The target is S-adenosyl-L-homocysteine hydrolase from Erythrobacteraceae.

Target sequence: MVMATALGAATMTAPAQANAGSTTGFDQAHSLRSLDIMLMVTSLRCRSGPHDFRSDYNNFSAVQSAHLNAAGRTLRRSFAASYGETNPARALDRMGVKIANSYGDGHPWLNCAQLQQAARELSQSPDVDHLANKARYLLSARRPLEQPAVPRQIAQSQPVQIAYNMTADWEQRP

Starting binder: MTFLEQLRERFKEYPLILILLGFIAEASSGEEARDLGRFVRLQIFAMGIDDADPYADALDRLVERYARELEREERR

In silico complex, binder last:
Amino acid sequence: MVMATALGAATMTAPAQANAGSTTGFDQAHSLRSLDIMLMVTSLRCRSGPHDFRSDYNNFSAVQSAHLNAAGRTLRRSFAASYGETNPARALDRMGVKIANSYGDGHPWLNCAQLQQAARELSQSPDVDHLANKARYLLSARRPLEQPAVPRQIAQSQPVQIAYNMTADWEQRP
Amino acid sequence: MTFLEQLRERFKEYPLILILLGFIAEASSGEEARDLGRFVRLQIFAMGIDDADPYADALDRLVERYARELEREERR
Repeated sequence: MVMATALGAATMTAPAQANAGSTTGFDQAHSLRSLDIMLMVTSLRCRSGPHDFRSDYNNFSAVQSAHLNAAGRTLRRSFAASYGETNPARALDRMGVKIANSYGDGHPWLNCAQLQQAARELSQSPDVDHLANKARYLLSARRPLEQPAVPRQIAQSQPVQIAYNMTADWEQRP
Repeated sequence: MTFLEQLRERFKEYPLILILLGFIAEASSGEEARDLGRFVRLQIFAMGIDDADPYADALDRLVERYARELEREERR
């Protein structure tokens, strides 16, 4: 490592808040990109049922495009700066495939009707912070404020549902 | 080489784009093909792929031609 000490650039040690801001900016951009890919993939999965929401996703993506494109730029700059990534767009595509794969079997706690409503509501988000807050909620591994449906061992009236684990073990089917 | 094959070659390093192009090739109606074309265009620009503008414009024309072909097949 080069002697960043020559950087006495105490200026480069910029207030700790700058690092926190950069981390927050990356996390927000990551959430927005993940939201976009999640809605895209689930809309494709829902296309054969009664709640095909591909048009609602297209509308969301168009209305929020400035924020989604800004998120892409932030991620690309971070990949290039932090890890010497020589092709940030390809890294972003790789991230998108990972996100798509984690939703290939559907959303862990939202059905197609709920996702359609979410896409419509997200089109109405008034600013990027509101959008990012909703993104973090919708990207949660399990429904906030509720237990997973499976642990109750619902009596024999219906087949037992399998608890979802959001960590990478998702089926790859579209 | 067909235009769809040209697009696949252009985006061969971008599996997400290739997946979406595959959905266009499987579209069963003109409207579905147009919707999926919009998905591809939005992702190309969101990722900031270099020199994508000419391919995005060509994609729009390809998708429209393909959609009209599907509509003609329905009339036969």

Every structure and binding effect described here is a computer prediction, and none has been measured.

## Glu13 to valine

E13V replaces a binder loop glutamate that makes a salt bridge and a backbone hydrogen bond with the target's Arg90. How does it stack up against the starting design on predicted binding? Roughly level. Valine simply rests against Arg90, while binder Glu26 gains a salt bridge to target Arg47, which may compensate.

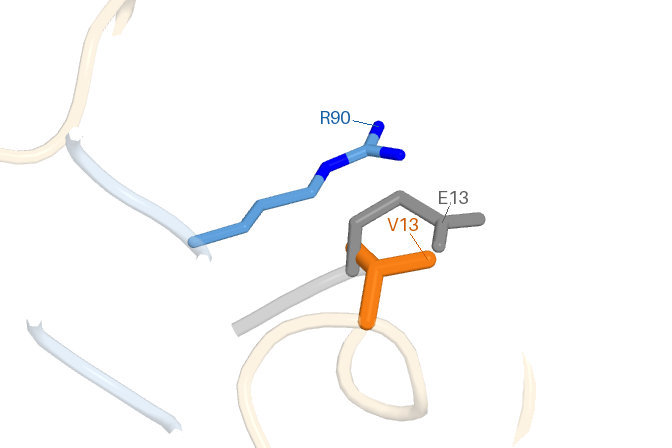
E13V beside target Arg90, with the old side chain gray, the new one orange and the target blue. Here and below, any dashes link polar atoms that lie close in one sampled model; a bond that most other predictions lack is treated as absent in the text.

## Glu32 to glutamine

In the binder's third helix, E32Q removes the charge that pairs with target Arg54. Is that positive, negative or null for predicted affinity? Null, most likely. Glutamine only grazes target Arg47 and Arg54, so the bridge seems dispensable.

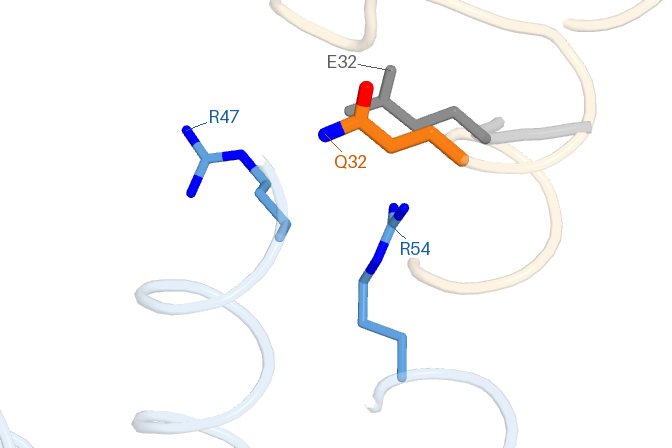
E32Q with target Arg47 and Arg54.

## Positions 38 and 39

R38Q and F39E arrive together in the third helix. Binder Arg38 leans on target Asn58, and Phe39 lies against target Met40, Leu44, Arg54, Tyr57 and Asn58. Should we expect a gain in binding? No, the prediction is neutral.

Gln38 brushes target Ala62. Glu39 still meets Met40 and hydrogen-bonds to Tyr57 and Ser61, perhaps offsetting lost packing and the like charge of nearby target Asp36.

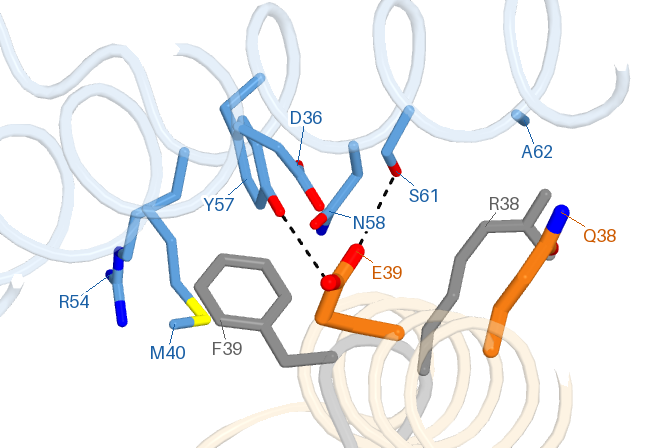
F39E and R38Q with target Asp36, Met40, Tyr57, Asn58 and Ser61.

## Gly48 to glutamate

G48E adds a side chain to a binder loop that skims target Arg76 and Ala89. Is this a poorer binder than the running best? Yes, it is predicted to be. The binder docks differently, and Glu48 finds no lasting partner. The loop may need glycine's small size or flexibility.

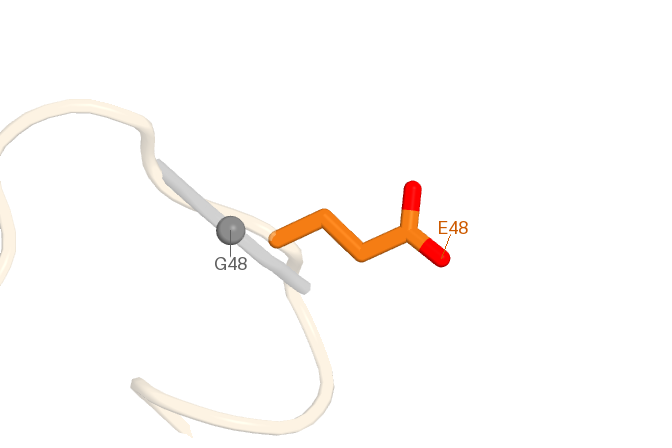
G48E, with the old binder overlaid on the new pose.

## Arg38 to threonine

R38T shortens the binder side chain lying against target Asn58. Where does predicted binding stand against the running best? About level. Thr38 loses touch with the target and binder Phe39 sheds some contacts, while binder Leu36 gains one with target Leu44. The arginine appears to contribute little.

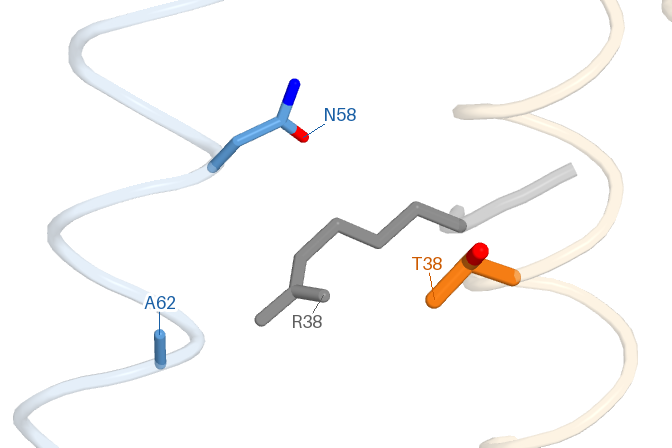
R38T with target Asn58 and Ala62.

## Tyr14 to arginine

Y14R replaces a binder loop ring that rests on target Ala89, Arg90 and Asp93. How would you rate its predicted effect on affinity? Positive, most likely, and this design becomes the running best.

Arg14 itself hardly reaches Asp93, but the binder resettles. Its Pro15 now meets target Asp93 and Val97, and its Leu16 also meets Val97, while its Glu32 and Gln43 lose polar links. The benefit plausibly comes from this new seating.

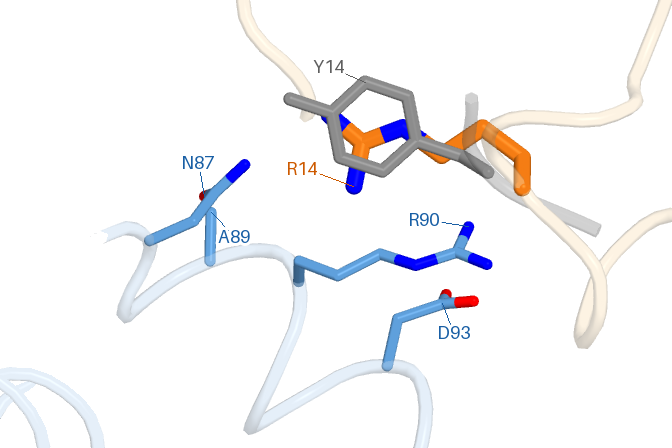
Y14R with target Asn87, Ala89, Arg90 and Asp93.

## Positions 22 and 39

G22Y enlarges a glycine in the binder's second helix that grazes target Trp170, while F39L trims the ring lying across target Met40, Leu44 and Tyr57. Does the pair gain binding? No, the predicted loss is large, with no reliable placement for the binder. Tyrosine may crowd the interface, but we cannot separate the two changes.

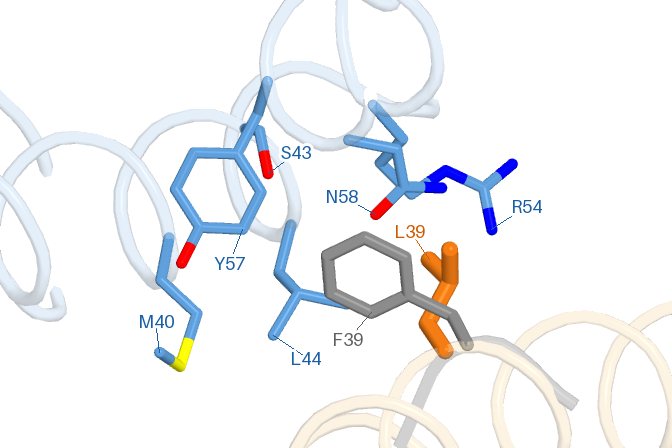
F39L overlaid on the earlier design's pose, with target Met40, Leu44, Arg54 and Tyr57.

## Glu73 to arginine

E73R reverses a charge in the binder's fourth helix, clear of the target. Should we expect a poorer binder? No, an equivalent one. Arginine also stays clear, which probably explains the indifference.

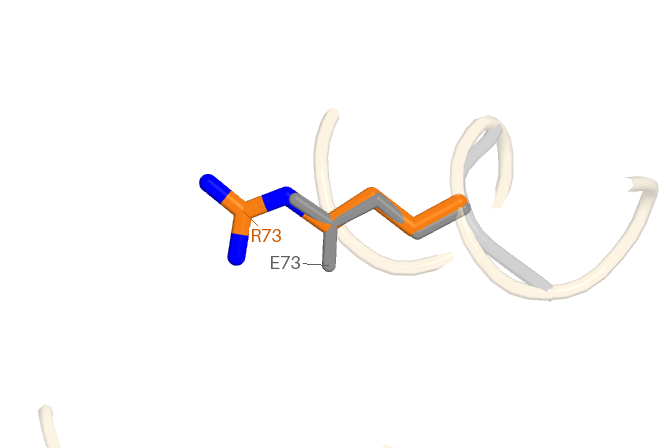
E73R, with the old binder overlaid on the new pose.

## Leu4 to glutamate

L4E alters a residue of the binder's first helix in faint contact with target Trp170 and Arg173. How does its predicted binding compare with the running best? Roughly level. Glutamate settles against target Met166, suggesting that this edge position need not be hydrophobic.

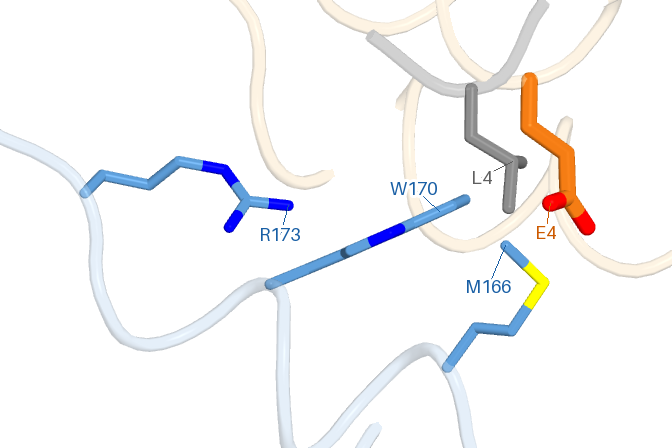
L4E with target Met166, Trp170 and Arg173.

## Phe23 to methionine

F23M replaces a ring in the binder's second helix that presses against target Leu44 and Arg45. Positive, negative or null for predicted affinity? Strongly negative, most likely. No dependable bound arrangement emerges. Methionine is hydrophobic too, so the site probably needs the broad, rigid face of the ring.

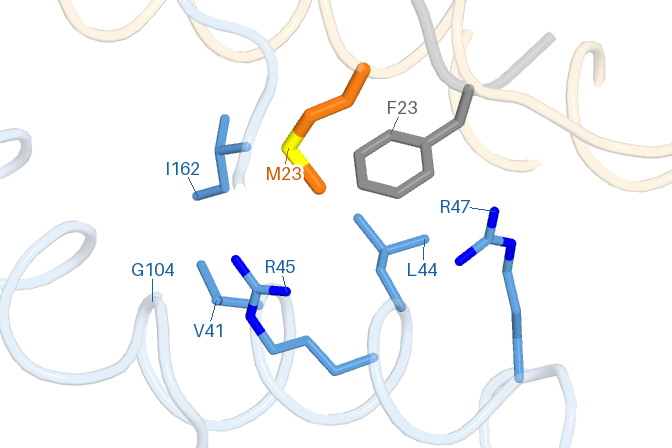
F23M with target Val41, Leu44, Arg45 and Gly104.

## Positions 17 and 36

I17L changes a second-helix binder residue that stays off the target, and L36A shortens a third-helix leucine resting on target Arg47. Is this a gain-of-binding design? Yes, in the prediction, and both changes carry forward.

Leu17 remains uninvolved, and Ala36 lightly touches target Arg47 and Arg54. Arg47 loses its bridge to binder Glu26 and gains a backbone hydrogen bond with binder Phe23. Alanine may give that arginine room, though neither change is tested alone.

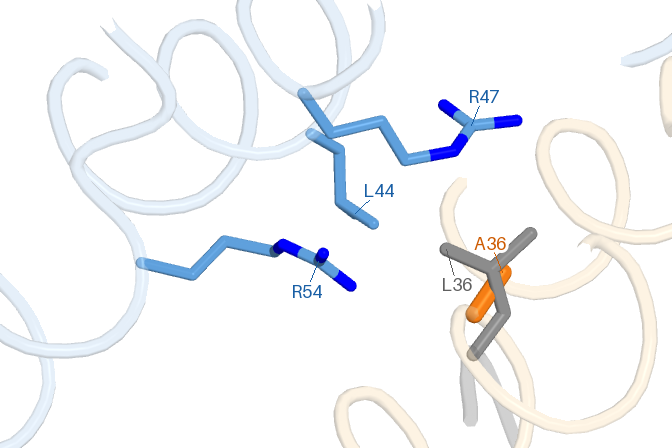
L36A with target Leu44, Arg47 and Arg54.

## Tyr55 to phenylalanine

Y55F removes a hydroxyl from the binder's fourth helix, where tyrosine has no regular target partner. Is the modelled design a poorer binder than the running best? Yes, poorer. Phenylalanine has no partner either, so the contacts offer no explanation.

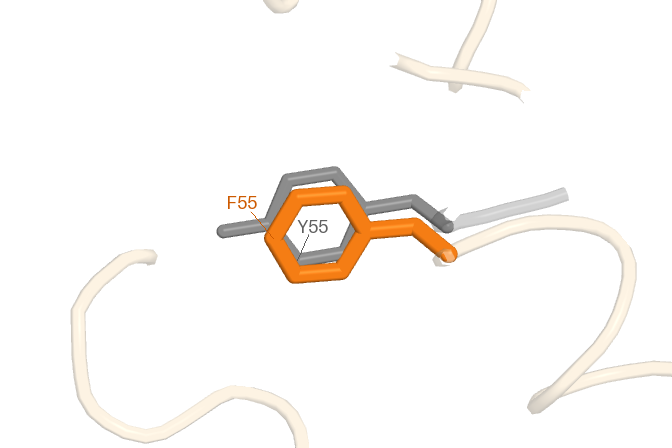
Close-up of Y55F, with no target residue near enough to draw.

## Glu13 to aspartate

E13D shortens the binder's loop acid that pairs with target Arg90. How does it stack up on predicted binding? Level with the running best. Aspartate only skims Arg90, and, as with valine, losing the bridge seems to cost little.

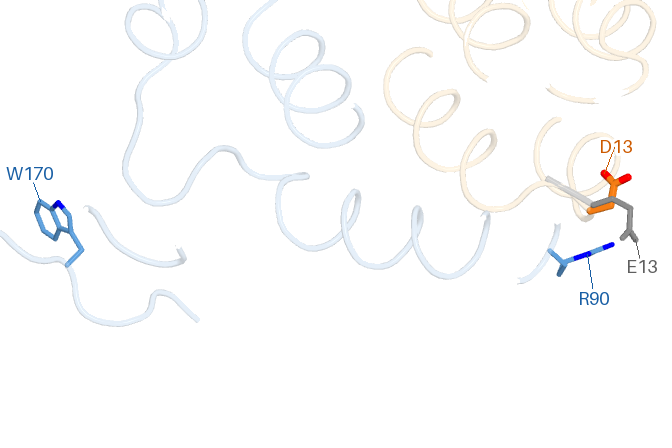
E13D with target Arg90 and Trp170.

## Glu26 to phenylalanine

E26F replaces a second-helix binder glutamate, now bridged to target Arg45. How should we rate its predicted effect on affinity? Most likely negative, and by a wide margin. The binder can no longer be placed with confidence. Lost charge pairing, added bulk or both could be responsible.

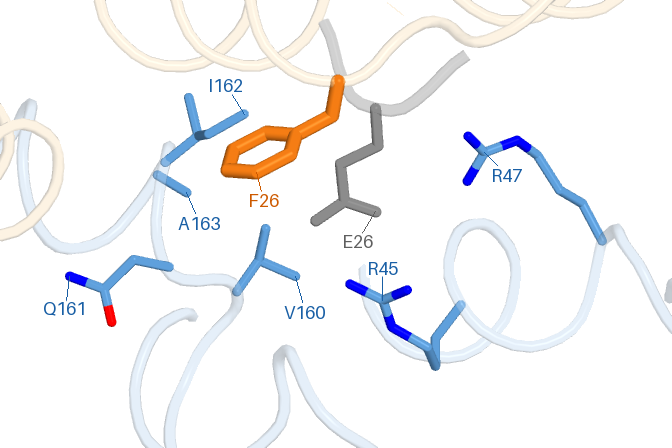
E26F overlaid on the earlier design's pose, with target Arg45, Arg47 and Ile162.

## Leu21 to alanine

L21A trims a residue in the binder's second helix that has no lasting hold on the target. Should we expect it to gain binding? Yes, a gain is predicted, giving a new running best.

Ala21 stays off the target too. Binder Ala36 nestles against target Arg47, while binder Glu32 loses a bridge to Arg47 and Leu16 leaves target Val97. These contacts hardly explain the gain, though the binder's helices may fit together differently.

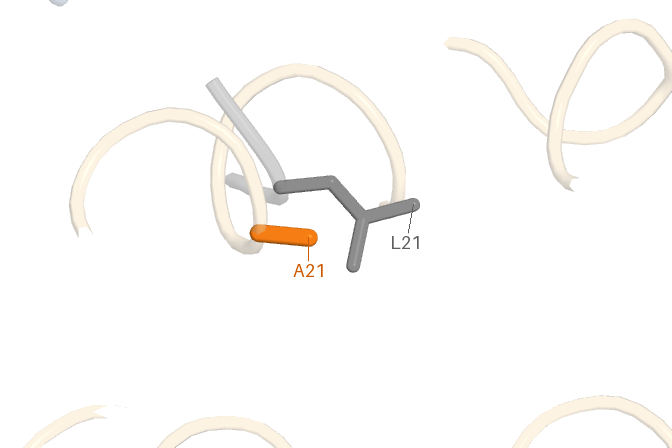
Close-up of L21A, with no target residue near enough to draw.

## Leu4 to serine

L4S shrinks the binder's first-helix leucine, which now lies against target Ile162. Is the result predicted to bind more poorly? No, about equally. Serine lets go of the target, the binder moves, and its Leu16 regains target Val97. Position 4 again looks tolerant.

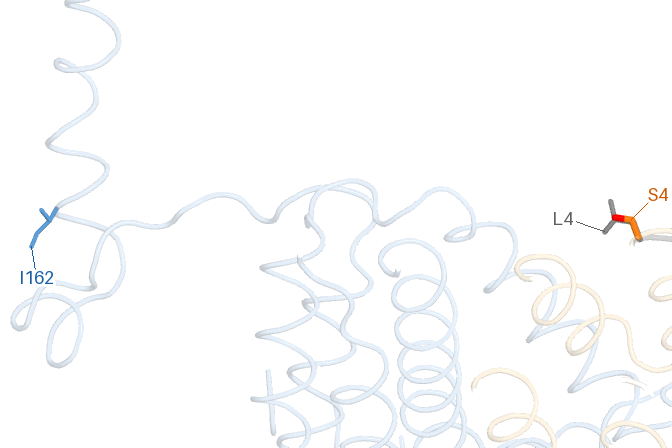
L4S with target Ile162.

## What the target wants

The best design overall carries Y14R, I17L, L21A and L36A. It is predicted to bind far better than the start, with a confidently modelled interface.

Final binder: MTFLEQLRERFKERPLLLILAGFIAEASSGEEARDAGRFVRLQIFAMGIDDADPYADALDRLVERYARELEREERR

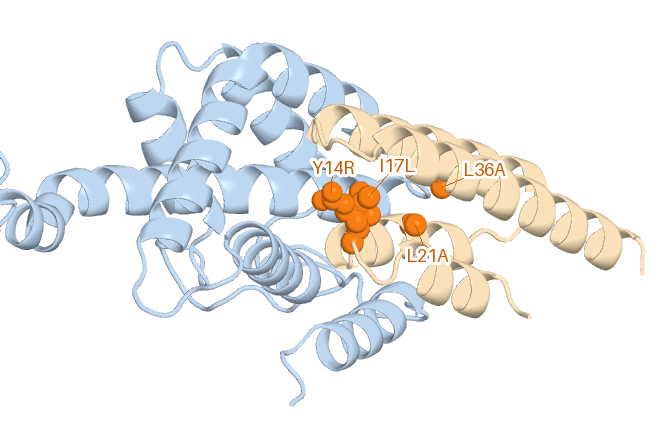
The final complex, with the target pale blue, the binder pale orange and changed side chains as orange spheres.

The predictions favor a largely hydrophobic face on the binder's second helix. Pro15, Leu16, Leu18, Ile19 and Leu20 cover a target surface that includes Met40, Leu44, Gly96, Val97, Ala100, Met166 and Trp170. Beside them, the models favor an aromatic ring at binder position 23, against target Val41, Leu44 and Arg45, and an acid at 26 to pair with Arg45.

From the third helix, binder Phe39, Val40 and Gln43 extend the cover over target Met40 and Leu44, although glutamate at 39 is tolerated alongside R38Q. Binder Arg8 and Asp35 add salt bridges to target Asp169 and Arg54, but neither is tested.

The predictions also favor arginine over tyrosine at binder position 14, alanine at 21, and Ala36 together with Leu17, while positions 4, 13, 32, 38 and 73 accept the changes tried. They argue against methionine at 23, phenylalanine at 26 or 55, glutamate at 48, and G22Y combined with F39L.